# Mutations in a minibinder against the MepM/NlpD murein endopeptidase

The target is murein DD-endopeptidase MepM/murein hydrolase activator NlpD from Streptosporangiaceae.

Target sequence: MIRASLALLLALAPSPEAVTWQWPLTDHGVVRRFLPPPAPWLSGHRGVDLRASPGTAVHAAGPGTIGYADQLAGRGVVTVHHPNGLRTTYLPVLPSVRRGQHVTTGTPLGTLQSLNPPHCPQHCLHWGLLRERRYLDPLLLTGAGLVRLLPHWP

Starting minibinder sequence: QSALAGLSPEEYDAALLEAEAAGDLEVAALVRLETSFSNYPGMKKHEPEIRRAIKKFFKTIPDKQEALDEASEIIDDFLAEYPKKQ

Predicted complex (target, then binder):
């Protein structure tokens, strides 16, 4: 009786995979769409570019742990490791977080960096999504609002 | 590295596949960079900075696959600024 009740409670517990996703910016304007390379070694667009001004706050799209946060080749890069083997990448961002830091959906990651020349004619944030080794369109996160749709996708 | 300079597109593709199959992910990133210089020669002025960044990724990021992914995304970001070789 008690063992069955405890097992039932554990079986009914919410899935840790249910994640609320949001846009990393308040402006949702897409200026360059996802166009993955035909093979991993070829060139392509491994995420989307979102309209943004330098200094705009950039937020974590979902909960996780900072995998990387530093300047590389004059560009600030932040990565977030999420549940279910998902990882997001944000560039160019002057980080306000550091590797190993835990974040929740909407946690500020930093501010959009000013590049000279700018990455985009209007400045933009590059936002990437991977599952394991496969690039995915990050707009799938915001179109569904639930992470469960992504884990069930082949 | 000098062995990677001047390869055909097919030779770069083969070298990259071989490096990835062998698990030499830093080498794979360097092959990708050399392919990018061959196809986008204006990018070469950034070579010392990009090579240092790749080395720093592989020295400091524990997950070498993550290091390769981020190197690839930065290389793509630089490529957007330069015309492709005809």
């Amino acid at each position: 009786m008690i063992r069955a009740s405890l097992a039932l409670l554990l079986a009914l517990a919410p899935s840790p995979e249910a994640v609320t996703w949001q846009w990393p910016l308040t402006d949702h304007g897409v200026v360059r769409r996802f166009l993955p390379p035909p093979a991993p070694w070829l060139s392509g667009h491994r995420g989307v570019d979102l309209r943004a001004s330098p200094g705009t706050a950039v937020h974590a799209a979902g909960p996780g742990t900072i995998g990387y946060a530093d300047q590389l080749a004059g560009r600030g890069v932040v990565t977030v490791h999420h549940p279910n083997g998902l990882r997001t990448t944000y560039l160019p961002v002057l980080p306000s977080v550091r590797r190993g830091q835990h974040v929740t959906t909407g946690t500020p990651l930093g501010t959009l960096q000013s590049l000279n020349p700018p990455h985009c004619p209007q400045h933009c944030l590059h936002w990437g999504l991977l599952r394991e080794r496969r690039y995915l369109d990050p707009l799938l996160l915001t179109g569904a609002g639930l992470v469960r749709l992504l884990p069930h996708w082949p | 590295q000098s062995a990677l300079a001047g390869l055909s597109p097919e030779e770069y593709d083969a070298a990259l596949l071989e490096a990835e199959a062998a698990g030499d992910l830093e080498v794979a990133a360097l092959v990708r960079l050399e392919t990018s210089f061959s196809n986008y020669p204006g990018m070469k002025k950034h070579e010392p900075e990009i090579r240092r960044a790749i080395k720093k990724f592989f020295k400091t990021i524990p997950d070498k696959q993550e290091a390769l992914d981020e190197a690839s995304e930065i290389i793509d970001d630089f490529l957007a600024e330069y015309p492709k070789k005809q």

All structures here are computed, and the effects on binding are estimates drawn from them that no experiment has tested.

## Helix 4 and the surrounding contacts

Trial 1 combines T60N in binder helix 3 with Q65V in helix 4, and the variant ranks lower than the starting design. Thr60 only grazes target Tyr68 and Arg99, whereas Gln65 lies against target Arg133 and hydrogen bonds to it. A valine side chain cannot make that bond, which may explain the decline, but the variant has no reliable modeled position and the two mutations are not tested separately.

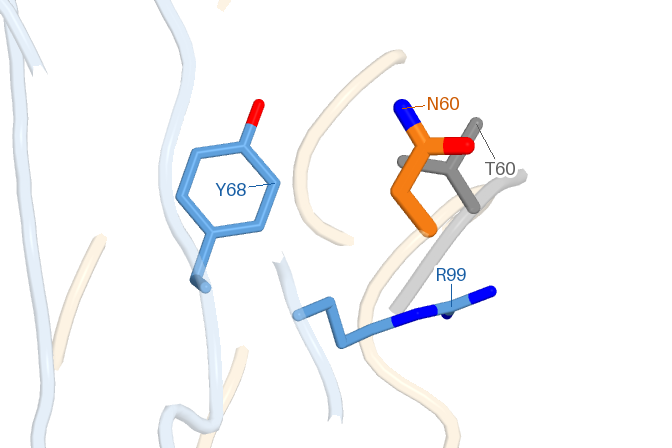
The T60N site with target Tyr68 and Arg99, showing the old side chain in gray, the new one in orange and target residues in blue. Here and below, any dashes link polar atoms that lie close in one sampled model; the text follows the consensus of the predictions, so the two can differ.

In trial 2, R32D in helix 2 is computed to be unfavorable. Binder Arg32 rests against target Trp41 and sits close to the like charge of target Arg46. Aspartate might seem a better neighbor for Arg46, yet the model cannot place this variant with confidence. The reach of the long arginine side chain toward the tryptophan ring may matter more than the repulsion.

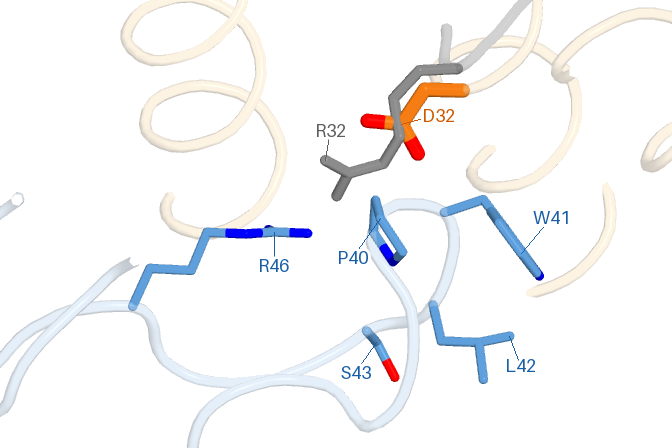
The R32D site with target Pro40, Trp41, Leu42, Ser43 and Arg46.

Trial 3 pairs L16E in helix 1 with D69P in helix 4 and gives a poorer predicted binder. Leu16 makes nonpolar contact with target Trp41, while Asp69 forms a salt bridge with target Arg87, touches Leu130 and shares a backbone hydrogen bond with Tyr135. The new complex is too uncertain to interpret. Either mutation could be responsible, since glutamate puts a charge against an aromatic ring, and proline removes the salt bridge and tends to distort a helix.

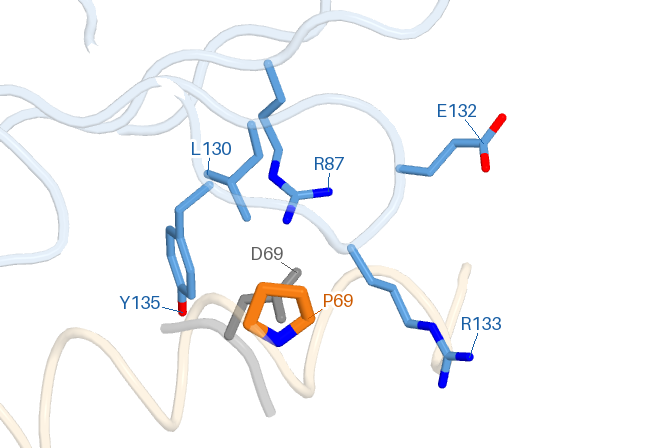
The D69P site with target Arg87, Leu130, Glu132, Arg133 and Tyr135.

With I61F, in the loop between helices 3 and 4, trial 4 ranks about level with the starting design and is not kept. Both side chains lie against target Tyr68, and elsewhere binder Ala53 gains contact with target Ala73. An aromatic ring appears to offer little here that isoleucine does not already supply.

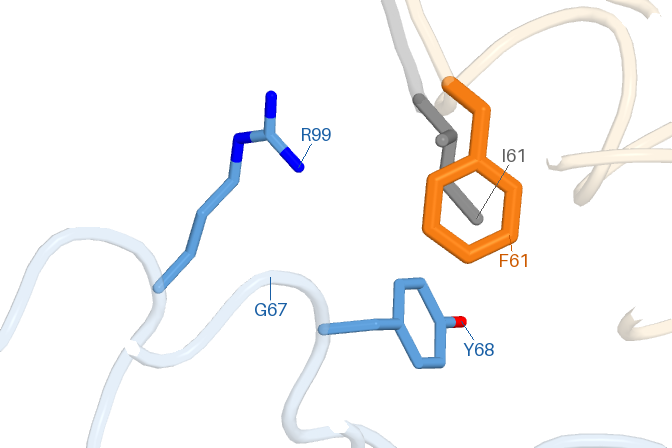
The I61F site with target Gly67, Tyr68 and Arg99.

Trial 5 makes D13A in helix 1, which is computed to be roughly neutral and is not adopted. Asp13 both touches target Trp41 and hydrogen bonds to it. Alanine keeps the contact without the bond, and binder Arg32 now also meets target Pro40. The hydrogen bond therefore seems dispensable.

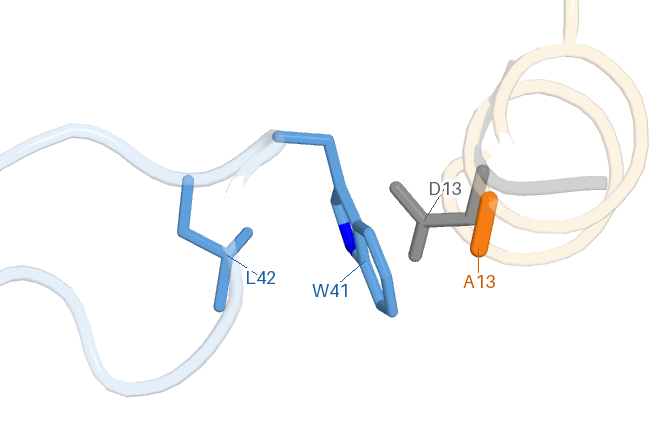
The D13A site with target Trp41 and Leu42.

D76N in helix 4, the mutation in trial 6, yields a poorer predicted binder. Asp76 lies alongside target Arg46 and forms a salt bridge with it, and with asparagine no dependable binding arrangement emerges. Because the two side chains are nearly the same size, the negative charge is probably what matters.

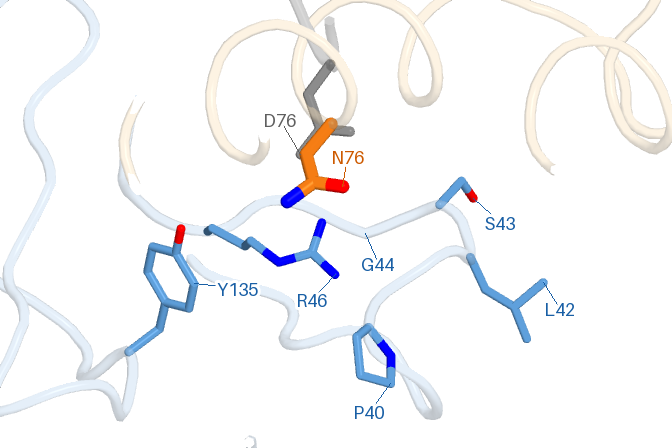
The D76N site with target Pro40, Leu42, Ser43, Gly44, Arg46 and Tyr135.

Trial 7 introduces S72A and F78R, both in helix 4, and ranks lower, leaving the starting sequence as the best design so far. Ser72 is at the margin of contact with target Arg46 and Tyr135, while Phe78 rests on target Ala73 and Arg75. Replacing that ring with a positive charge beside Arg75 is a plausible cause. However, the variant's placement is uncertain, and a contribution from S72A cannot be excluded.

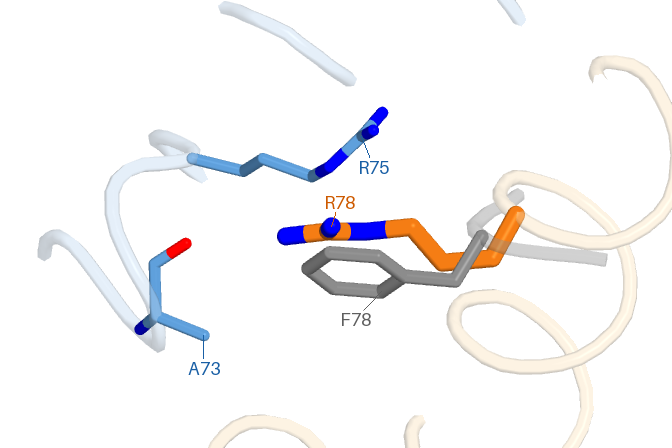
The F78R site with target Ala73 and Arg75.

## Helix 3 and its flanking loops

In trial 8, F57A in helix 3 gives a far better predicted binder, which becomes the best design so far. Phe57 contacts target Tyr68 and Leu72, and alanine retains only Leu72. Elsewhere, binder Lys56 gains a hydrogen bond to the backbone of target Gln71, binder Ala53 reaches target Ala73, and binder Leu16 reaches target Pro40, although binder Glu73 loses contact with target Thr89. The gains suggest that the bulky ring holds helix 3 away from the target and that a small side chain lets it settle closer.

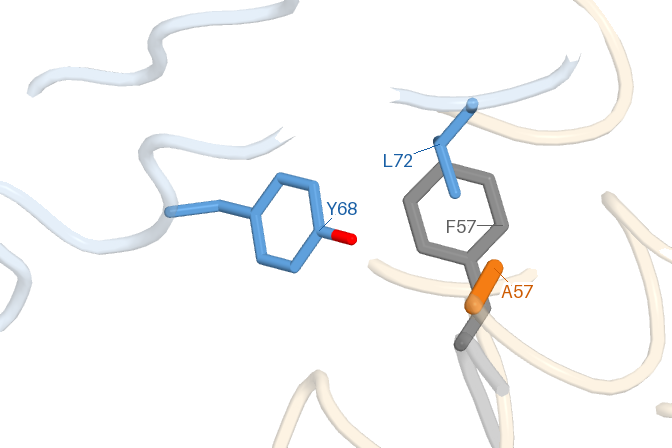
The F57A site with target Tyr68 and Leu72.

Trial 9 adds Y40L, in the loop after helix 2, and the mutation is computed to be unfavorable and is dropped. Binder Tyr40 touches target Ser43 and hydrogen bonds to it, whereas leucine makes no consistent contact with the target. Shorter and without a hydroxyl, it probably cannot serve this polar site.

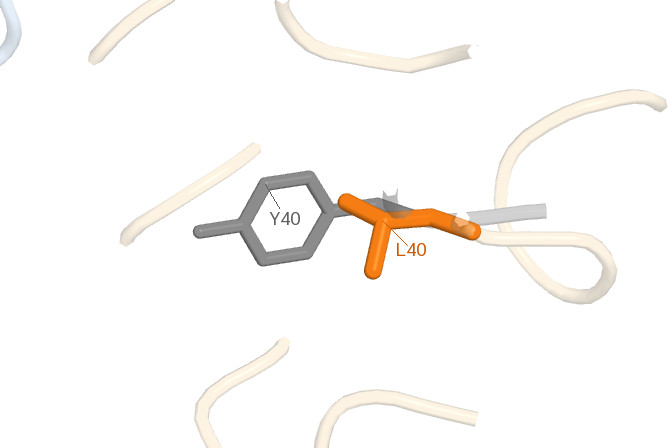
The Y40L site, with the old binder laid onto the new pose and no target residue near enough to be drawn.

The I61D variant of trial 10 ranks far lower than the best design so far. Aspartate replaces the loop isoleucine that lies against target Tyr68, and the model no longer settles on a trustworthy complex. Taken with the tolerance of phenylalanine in trial 4, this suggests that position 61 needs a hydrophobic side chain, with some freedom in shape.

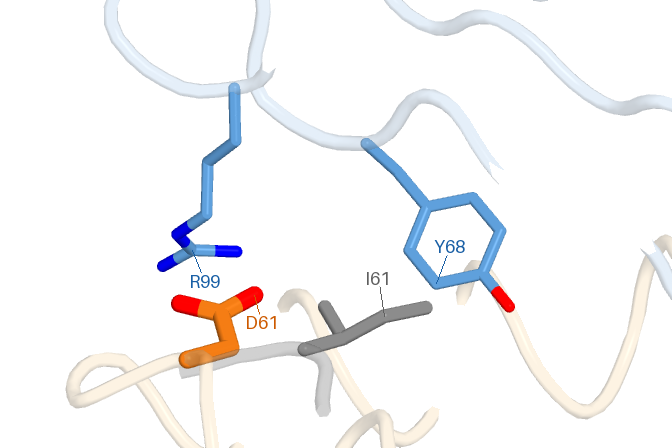
The I61D site with target Tyr68 and Arg99.

## The C-terminal end of helix 4

Trial 11 tests D77E, which is computed to be favorable and is carried forward with F57A. Asp77 contacts target Arg75 and His119, forming a salt bridge with the first and a hydrogen bond with the second. Glutamate preserves these interactions and also reaches target Leu91. The extra methylene appears to improve the fit while keeping the useful charge.

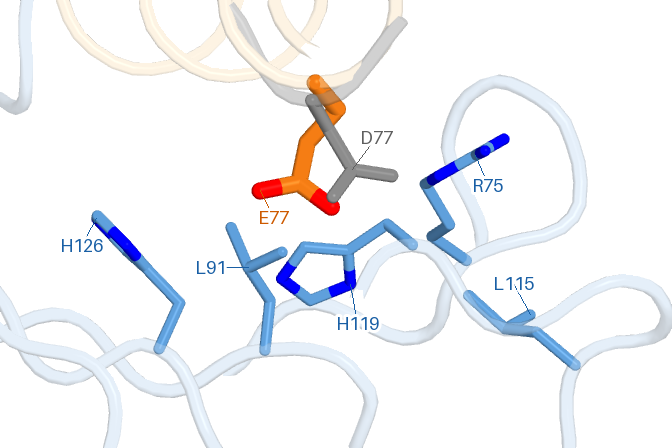
The D77E site with target Arg75, Leu91, Leu115, His119 and His126.

Adding L79E in trial 12 produces a better predicted binder, now the best design so far. Leu79 only skims target Trp41, Leu42 and Ser43, but glutamate hydrogen bonds to Ser43, and binder Ser72 and Glu73 come against target Arg46. In exchange, binder Pro62 loses contact with target Arg99, binder Gln65 loses its hydrogen bond to target Arg133, and binder Glu77 approaches the like charge of target Asp49. A polar partner for Ser43 and closer seating at Arg46 seem to outweigh those costs.

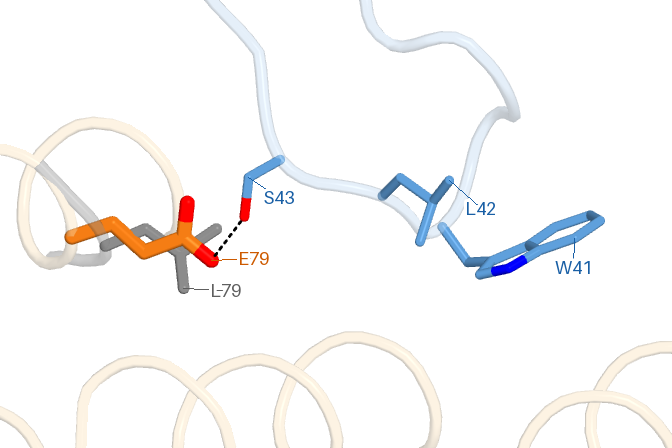
The L79E site with target Trp41, Leu42 and Ser43.

Trial 13, F78L, ranks lower, so phenylalanine stays. The ring spans target Ala73 and Arg75, while leucine reaches only Arg75. Binder Gln65 regains its bond to target Arg133, and binder Glu73 trades a hydrogen bond with target Tyr135 for one with His126. The smaller side chain probably covers this patch less well, which is consistent with trial 7, where the ring is also removed.

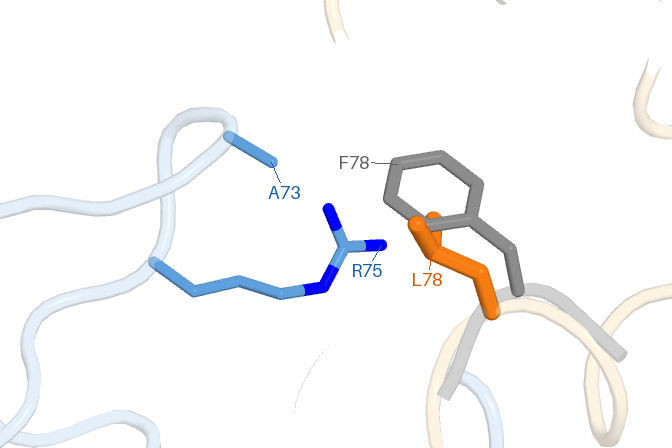
The F78L site with target Ala73 and Arg75.

## The target surfaces around Trp41 and Tyr68

Trial 14 combines L16F in helix 1 with E70I in helix 4; the pair is computed to be favorable and both are kept. Phe16 covers target Pro40 as well as Trp41, where leucine in the preceding design meets only Trp41. Glu70 touches target Val77, Thr79 and Thr89, with a hydrogen bond to Thr89 and a salt bridge to Arg87. Isoleucine gives up those polar bonds and lies against Tyr68, Val77 and Thr79, a surface that plausibly suits a nonpolar group.

Elsewhere, binder Leu17 gains contact with target Trp41, binder Glu20 forms a salt bridge with target Arg133, and binder Glu73 takes over hydrogen bonding to target Thr89. Binder Thr60 loses a hydrogen bond to target Tyr68, and binder Asp69 and Ile74 lose side contacts with target Tyr135 and Arg75, respectively. Better hydrophobic matching could explain the gain, but neither mutation can be credited alone.

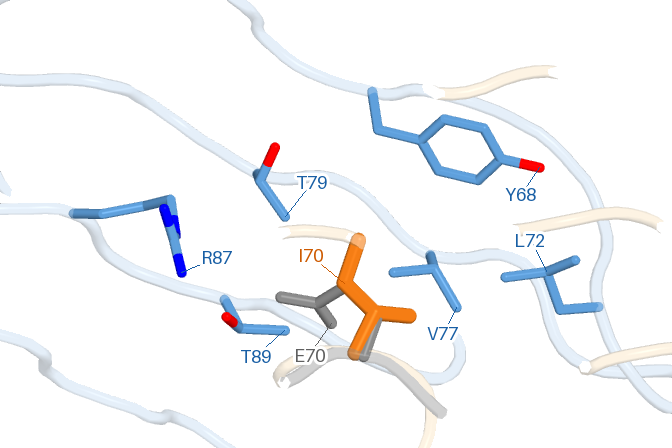
The E70I site with target Tyr68, Leu72, Val77, Thr79, Arg87 and Thr89.

In trial 15, T60G at the end of helix 3 leaves the ranking essentially unchanged, and threonine is retained. Both residues make a backbone hydrogen bond with target Arg99, which may be why the side chain matters little. The salt bridge between binder Glu20 and target Arg133 disappears without an evident penalty.

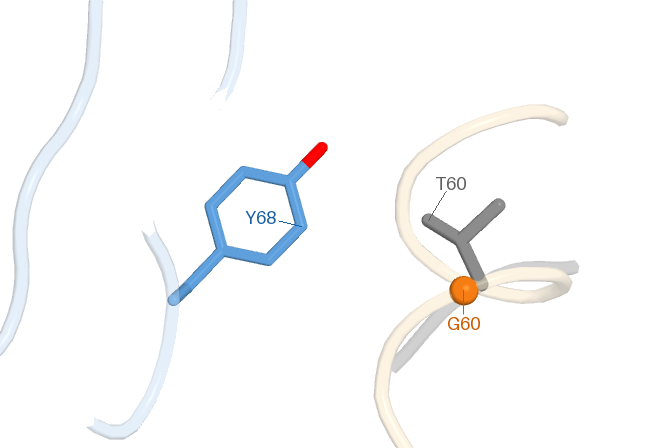
The T60G site with target Tyr68.

Trial 16 joins D13A in helix 1 with A71M in helix 4, and the variant ranks higher and is adopted. Ala13 again keeps contact with target Trp41 without the hydrogen bond. Ala71 has no regular target partner, and methionine only brushes target Leu72. Binder Thr35 gains a hydrogen bond to the backbone of Trp41 and binder Glu73 meets target His126, while binder Glu77 loses contact with target Leu91. The neutral result for D13A in trial 5 points toward A71M or the combination, although that trial uses a different background. The direct contacts of the two residues do not explain the gain.

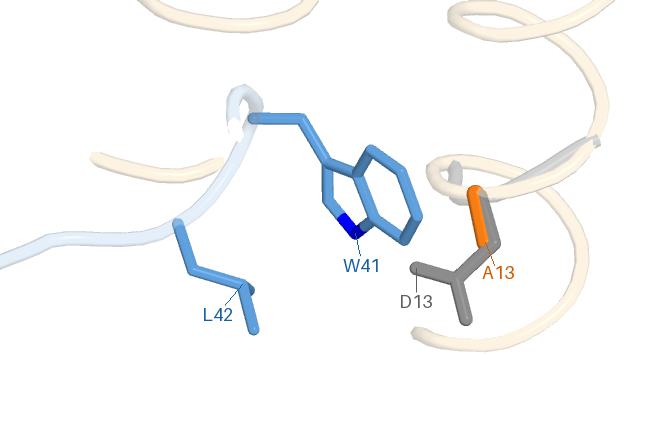
The D13A site in this variant, with target Trp41 and Leu42.

## The interface as a whole

The best design overall is that of trial 16, a far better predicted binder than the start, with a confidently modeled interface. It carries D13A, L16F, F57A, E70I, A71M, D77E and L79E.

Final sequence: QSALAGLSPEEYAAAFLEAEAAGDLEVAALVRLETSFSNYPGMKKHEPEIRRAIKKAFKTIPDKQEALDIMSEIIDEFEAEYPKKQ

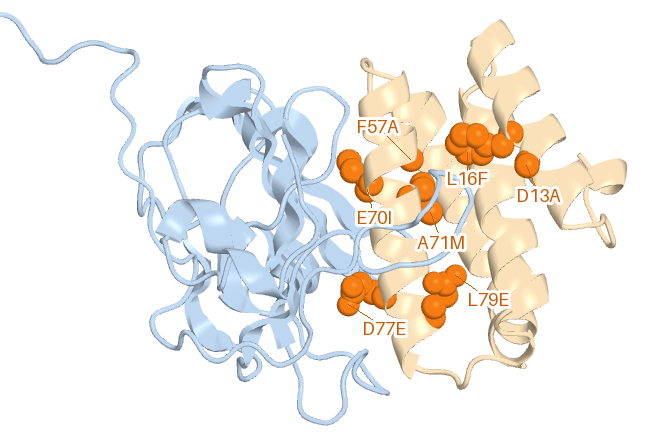
The whole final complex, with the target in pale blue, the binder in pale orange and the side chains that differ from the start as orange spheres.

The predictions favor an acidic helix 4 facing the target's arginines and histidines. Binder Asp76 pairs with target Arg46, and position 77 does better with glutamate, which in the final model bonds to target Arg32, His45, His119 and His126. Glutamate at position 79 supplies a partner for target Ser43. Binder Asp69 and Glu81 add salt bridges to target Arg87 and Arg75, although neither is tested alone.

Around these polar contacts, the predictions favor nonpolar side chains of suitable size: alanine at position 57 against target Leu72, isoleucine or phenylalanine at 61 against Tyr68, and phenylalanine at 78 across Ala73 and Arg75. Binder Phe16 over target Pro40 and Trp41 and binder Ile70 over target Tyr68 and Val77 are supported as a pair, as are binder Ala13 and Met71. Binder Arg32 and Tyr40 are preferred to the replacements tried. The changes to avoid, as modeled, are a bulky ring at 57, a negative charge at 32 or 61, loss of the charge at 76 and loss of the ring at 40 or 78, with proline at 69 also suspect.